# Nanobody substitutions against a Mut7-C domain protein

The target is a bacterial ubiquitin Mut7-C domain-containing protein.

Target sequence: MPIITFNAFSFLQKKLKQKNIAYSNVTMDLAEGTCVSDLILGLGLTPGDVEVVFINGRVSSTNTIIADQDRIALVPHGTPGPYRVLLGFKNKQPDTLPRSE

Starting nanobody, numbered sequentially along its chain: QLQLVESGGGLVQAGGSLRLSCTASGFTALMGWFRQGPGKEREFVASIDVRDGSTYYADSVKGRFTISRDNAKNTLYLQMNSLKSEDTAVYYCAATVISMSYPQTSENVYGYWGKGTRVTVSS

All structures and outcomes here are computed predictions, not laboratory measurements.

## Round 1: G111A

Binder G111 has no steady contact with the target. Is G111A predicted to strengthen binding?

Prediction: Yes, modelled binding strengthens, and this variant becomes the reference, the design on which further substitutions are made. A111 has no steady contact either, but binder A29 now meets target L30, binder V50 meets target M1, and binder D49 comes near the like-charged target D29. Alanine may act indirectly, by stiffening the binder's loop.

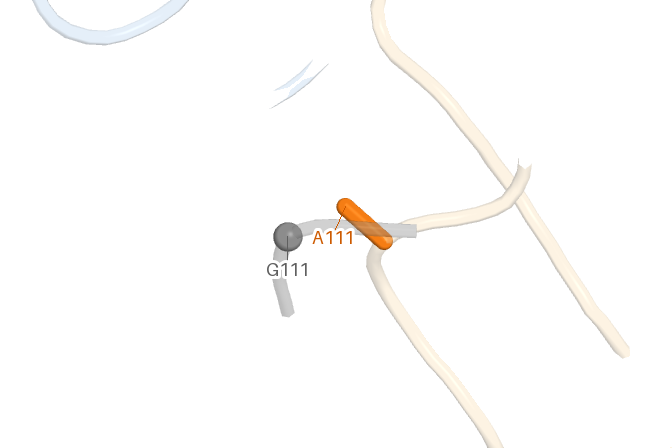
Binder G111A, with no target residue near enough to draw; close-ups show the old side chain in gray, the new in orange and target residues in blue. Dashes in these pictures mark polar contacts in a single prediction; the text goes by what most predictions agree on, which may be fewer bonds.

## Round 2: S99A

Binder S99 forms a backbone-to-backbone hydrogen bond with target D29. What is the expected effect of S99A on binding?

Prediction: None. The reference keeps S99. Alanine makes the same backbone bond, which suggests that the serine hydroxyl adds little.

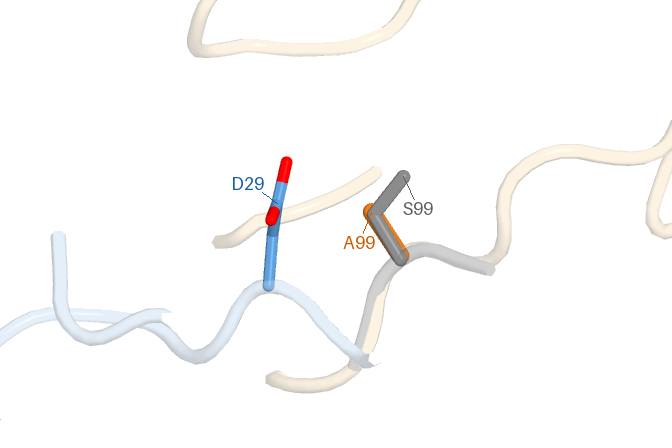
Binder S99A beside target D29.

## Round 3: T96N

Binder T96 only grazes target G42. After T96N, should the binder attach better than before?

Prediction: Yes, it is predicted to attach far better, and N96 enters the reference. Asparagine rests against target G42 and hydrogen-bonds to its backbone. Glycine leaves the backbone of this helix accessible, and a short amide probably has the right reach to engage it.

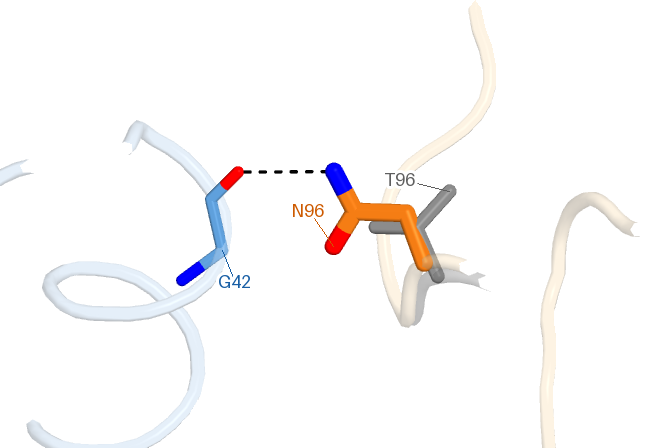
Binder T96N beside target G42.

## Round 4: R51I

Binder R51 lies against target M1 and D29, forming a salt bridge with the latter. Is the R51I variant modelled as a stronger binder than the reference, or a weaker one?

Prediction: A weaker one, so R51 stays. Isoleucine still touches both residues, but the salt bridge disappears, as does the contact between binder V50 and target M1. Nonpolar packing apparently cannot replace the charge pair.

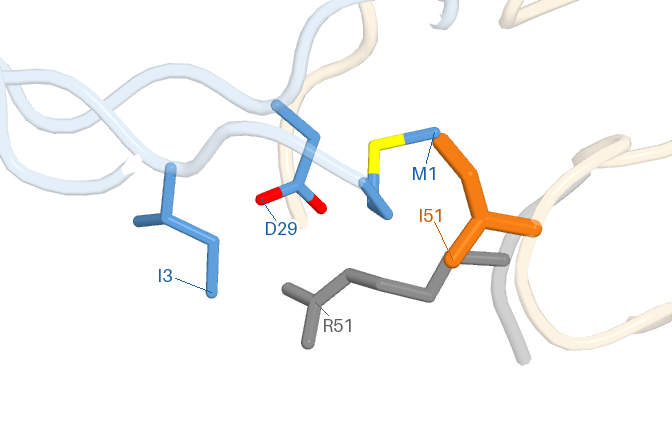
Binder R51I with target M1, I3 and D29.

## Round 5: F27V

Binder F27 rests on target E32. Is F27V expected to affect binding?

Prediction: It seems to: computed binding weakens, and F27 is retained. Valine touches target A31 instead of E32. Binder V97 gains contact with target D38, and binder Y102 bonds to the backbone of target N20, but these gains do not seem to make up for the broad aromatic face.

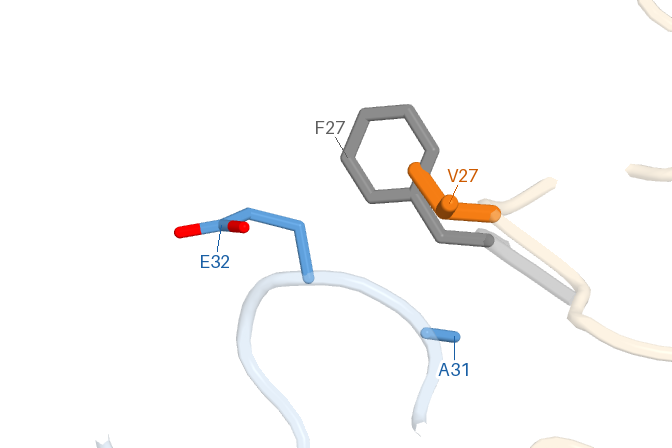
Binder F27V with target A31 and E32.

## Round 6: A29S

Binder A29 sits against target loop residues L30 and A31. What verdict would you give A29S for binding?

Prediction: Neutral; predicted binding is flat, and the reference stands. Serine keeps both contacts and adds a hydrogen bond to the backbone of target D29, while binder M100 reaches target V26. The new bond may only repay the cost of stripping water from the hydroxyl.

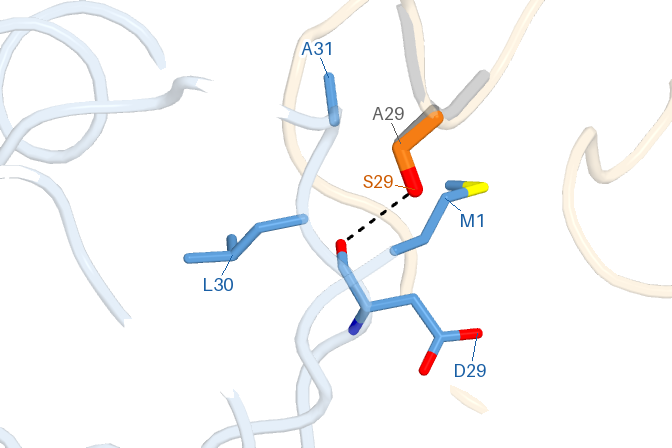
Binder A29S with target M1, D29, L30 and A31.

## Round 7: A29R

Binder A29 offers only a methyl side chain to target L30 and A31. Does A29R strengthen the binder's modelled hold?

Prediction: No, the modelled hold weakens, and A29 remains. Arginine keeps those contacts, reaches target M1 and forms a salt bridge with target D29. Elsewhere, binder Q1 and V97 gain contacts, but binder I98 loses target M28 and L39. Accommodating the long side chain may shift the binder at the expense of this hydrophobic packing.

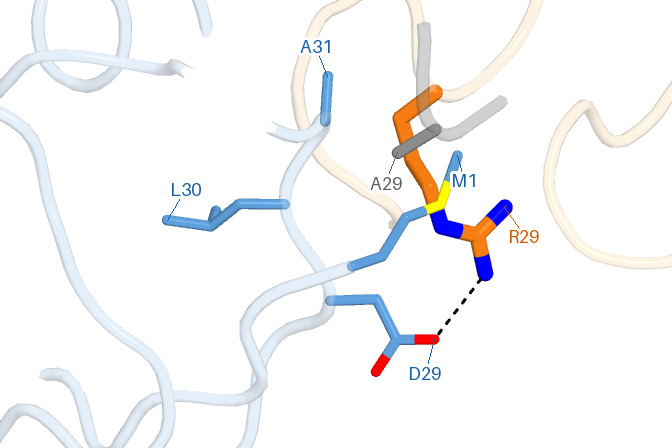
Binder A29R with target M1, D29, L30 and A31.

## Round 8: Y102N

Binder Y102 makes only glancing contact with target N20. What verdict describes the predicted effect of Y102N on binding?

Prediction: None. The reference is unchanged. Asparagine finds no steady partner on the target, and the ring it replaces probably contributes little.

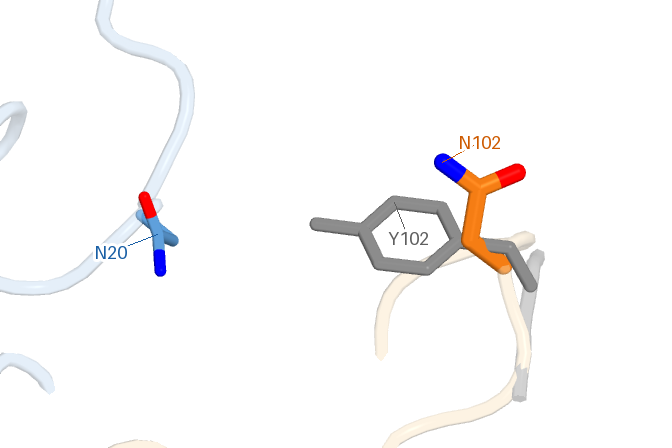
Binder Y102N near target N20.

## Round 9: V109W

In the reference, binder V109 has no lasting contact with the target. Would you expect better attachment after V109W?

Prediction: No, computed attachment is about as before, so V109 stays. Tryptophan reaches target N20 and I21, and binder M100 picks up target V26. The added contacts may be too peripheral to matter.

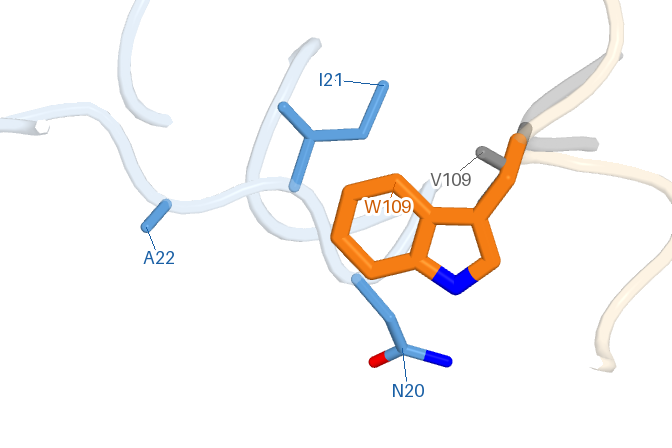
Binder V109W with target N20, I21 and A22.

## Round 10: Y102A

Binder Y102 still just brushes target N20. Is the Y102A variant expected to bind more strongly than the reference, or more weakly?

Prediction: Neither; it is modelled as equivalent and is not carried forward. Alanine has no steady target contact, while binder R51 gains a hydrogen bond to the backbone of target M1. Together with Y102N, this suggests that the tyrosine is dispensable.

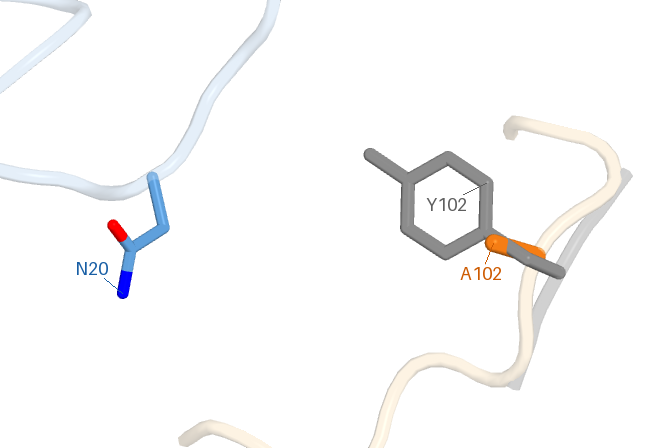
Binder Y102A near target N20.

## Round 11: N108G

Binder N108 scarcely reaches target K19. Can you tell whether N108G affects predicted binding?

Prediction: It doesn't appear to, and the reference keeps N108. Glycine makes no steady contact, so the faint touch on this target helix seems unimportant.

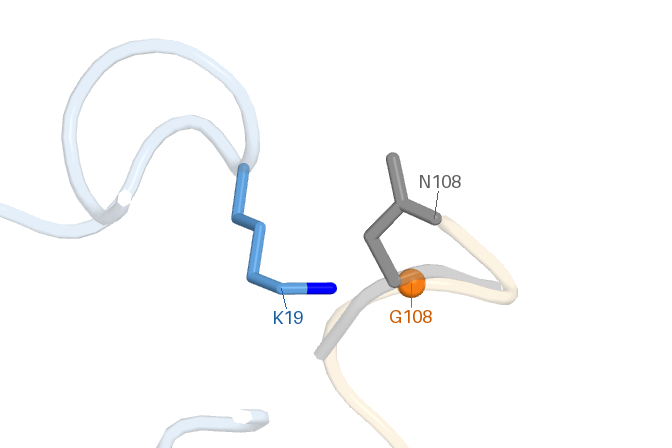
Binder N108G near target K19.

## Round 12: N96Q

Binder N96 lies against target G42 and hydrogen-bonds to its backbone. What is your verdict on N96Q?

Prediction: Very unfavorable; modelled binding falls far below the reference, which keeps N96. Glutamine preserves both interactions with G42, so these alone cannot explain the drop. Some contacts appear elsewhere, but binder A29 leaves target L30 and binder R51 loses its packing against target D29. The extra methylene may preserve the bond only by displacing the binder.

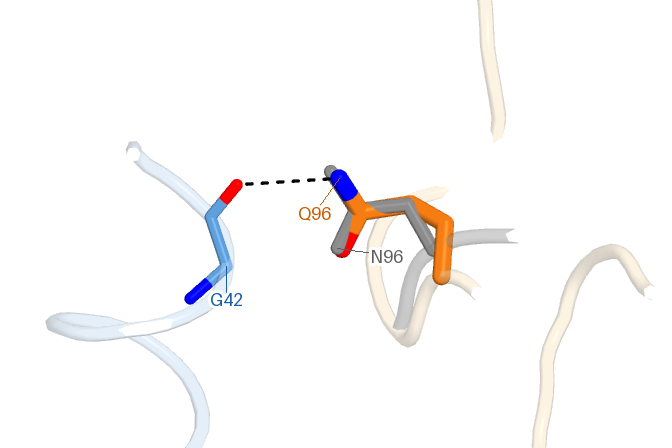
Binder N96Q beside target G42.

## Round 13: V97M

Binder V97 touches target A31, and their backbones share a hydrogen bond. Should V97M strengthen binding?

Prediction: No, predicted binding gets weaker, and V97 stays. Methionine keeps both interactions, and binder Y102 gains packing and a hydrogen bond with target A22. The contacts do not explain the decline; perhaps the branched valine better supports an extended backbone.

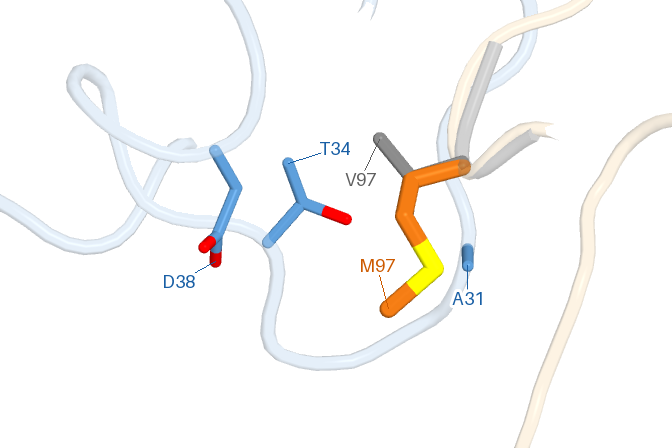
Binder V97M with target A31, T34 and D38.

## Round 14: R51F

Binder R51 contacts target M1 and pairs its charge with target D29. What does R51F do to computed binding?

Prediction: Decline. The reference retains R51. Phenylalanine touches only target M1, giving up both the packing and the salt bridge with D29. As with isoleucine, the likely cost is the missing positive charge.

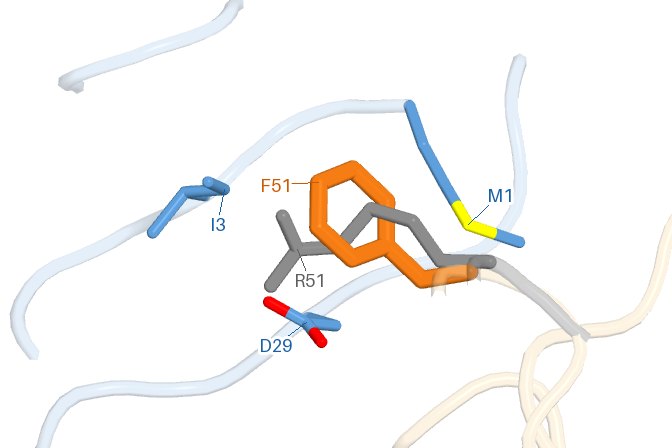
Binder R51F with target M1, I3 and D29.

## Round 15: T28F

Binder T28 lightly skims target M1 and A31. Could you say whether the binder should attach better after T28F?

Prediction: No, it is predicted to attach less well, so T28 is kept. Phenylalanine skims the same two residues, leaving the loss unexplained by contacts. The ring might disturb the binder loop that carries F27 and A29.

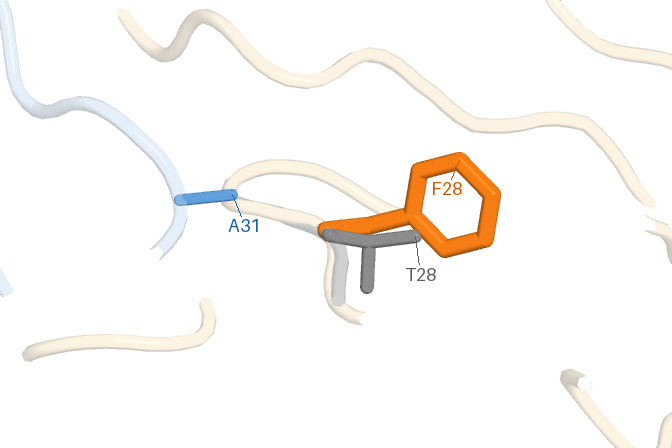
Binder T28F near target A31.

## Round 16: N96H

The amide of binder N96 engages the backbone of target G42. Which better describes the N96H variant, a stronger predicted binder than the reference or a weaker one?

Prediction: A far weaker one, and N96 stays. The variant cannot be placed reliably on the target, so its contacts cannot be read. The bulkier, rigid ring may fit poorly where asparagine sits.

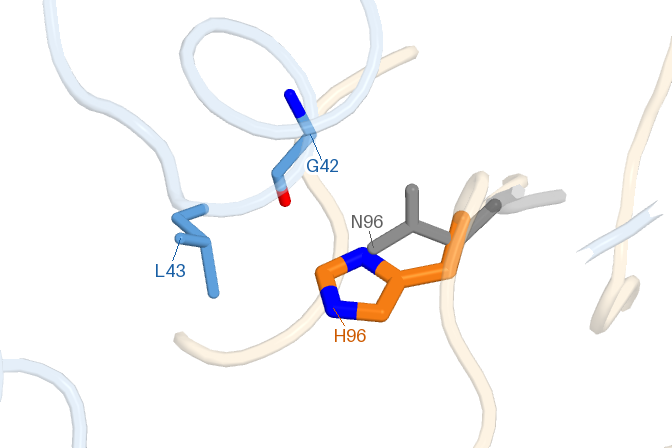
Binder N96H with target G42 and L43.

## Round 17: D49R

Binder D49 lies close to target D29, and both are negatively charged. Does D49R affect modelled binding?

Prediction: It seems to: modelled binding improves, and R49 joins the reference. Arginine forms a salt bridge with target D29. Binder A29 also gains contact with that aspartate and binder M100 with target V26, although binder I98 loses target L39. Turning repulsion into attraction is the likely reason for the gain.

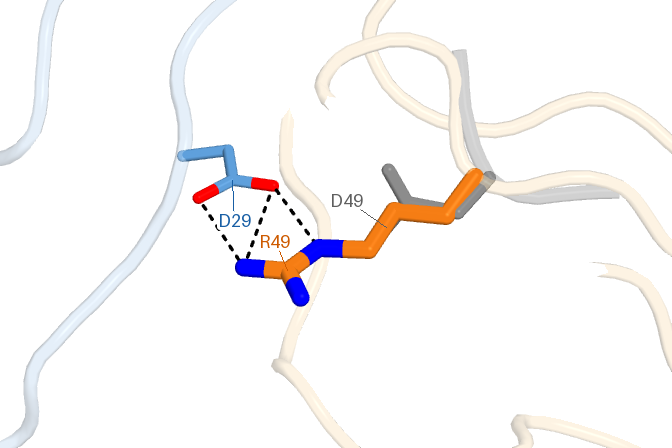
Binder D49R beside target D29.

## What this target wants from a binder

The best design carries G111A, T96N and D49R. It ranks far above the start, and its interface is predicted with confidence.

Final sequence: QLQLVESGGGLVQAGGSLRLSCTASGFTALMGWFRQGPGKEREFVASIRVRDGSTYYADSVKGRFTISRDNAKNTLYLQMNSLKSEDTAVYYCAANVISMSYPQTSENVYAYWGKGTRVTVSS

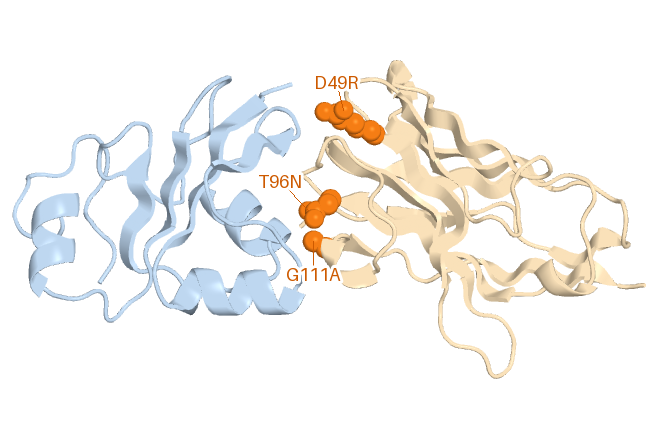
The final complex, with the target pale blue, the binder pale orange and side chains that differ from the start as orange spheres.

The predictions favor an interface built around binder residues 96 to 100. Position 96 is the most sensitive of those tested: against target G42, asparagine far outranks threonine, glutamine and histidine. Binder V97 and S99 pair their backbones with target A31 and D29, with valine preferred to methionine at 97 and alanine tolerated at 99. Binder I98 and M100, never varied, cover the hydrophobic target residues V26, M28, L30 and L43. At binder position 111, alanine is favored over glycine and touches target G42 in the final design.

Around target D29, the predictions favor arginine at binder positions 49 and 51, but a small residue, alanine or serine, at binder position 29. They also favor keeping binder F27 against target E32, while the substitutions tried at binder positions 102, 108 and 109 make little difference.

On the binder, the predictions argue against an acid at 49, hydrophobic replacements at 51, valine at 27, and bulkier side chains at 28, 29 and 96. An added contact is not enough by itself, and seems to help only when the rest of the interface can stay seated.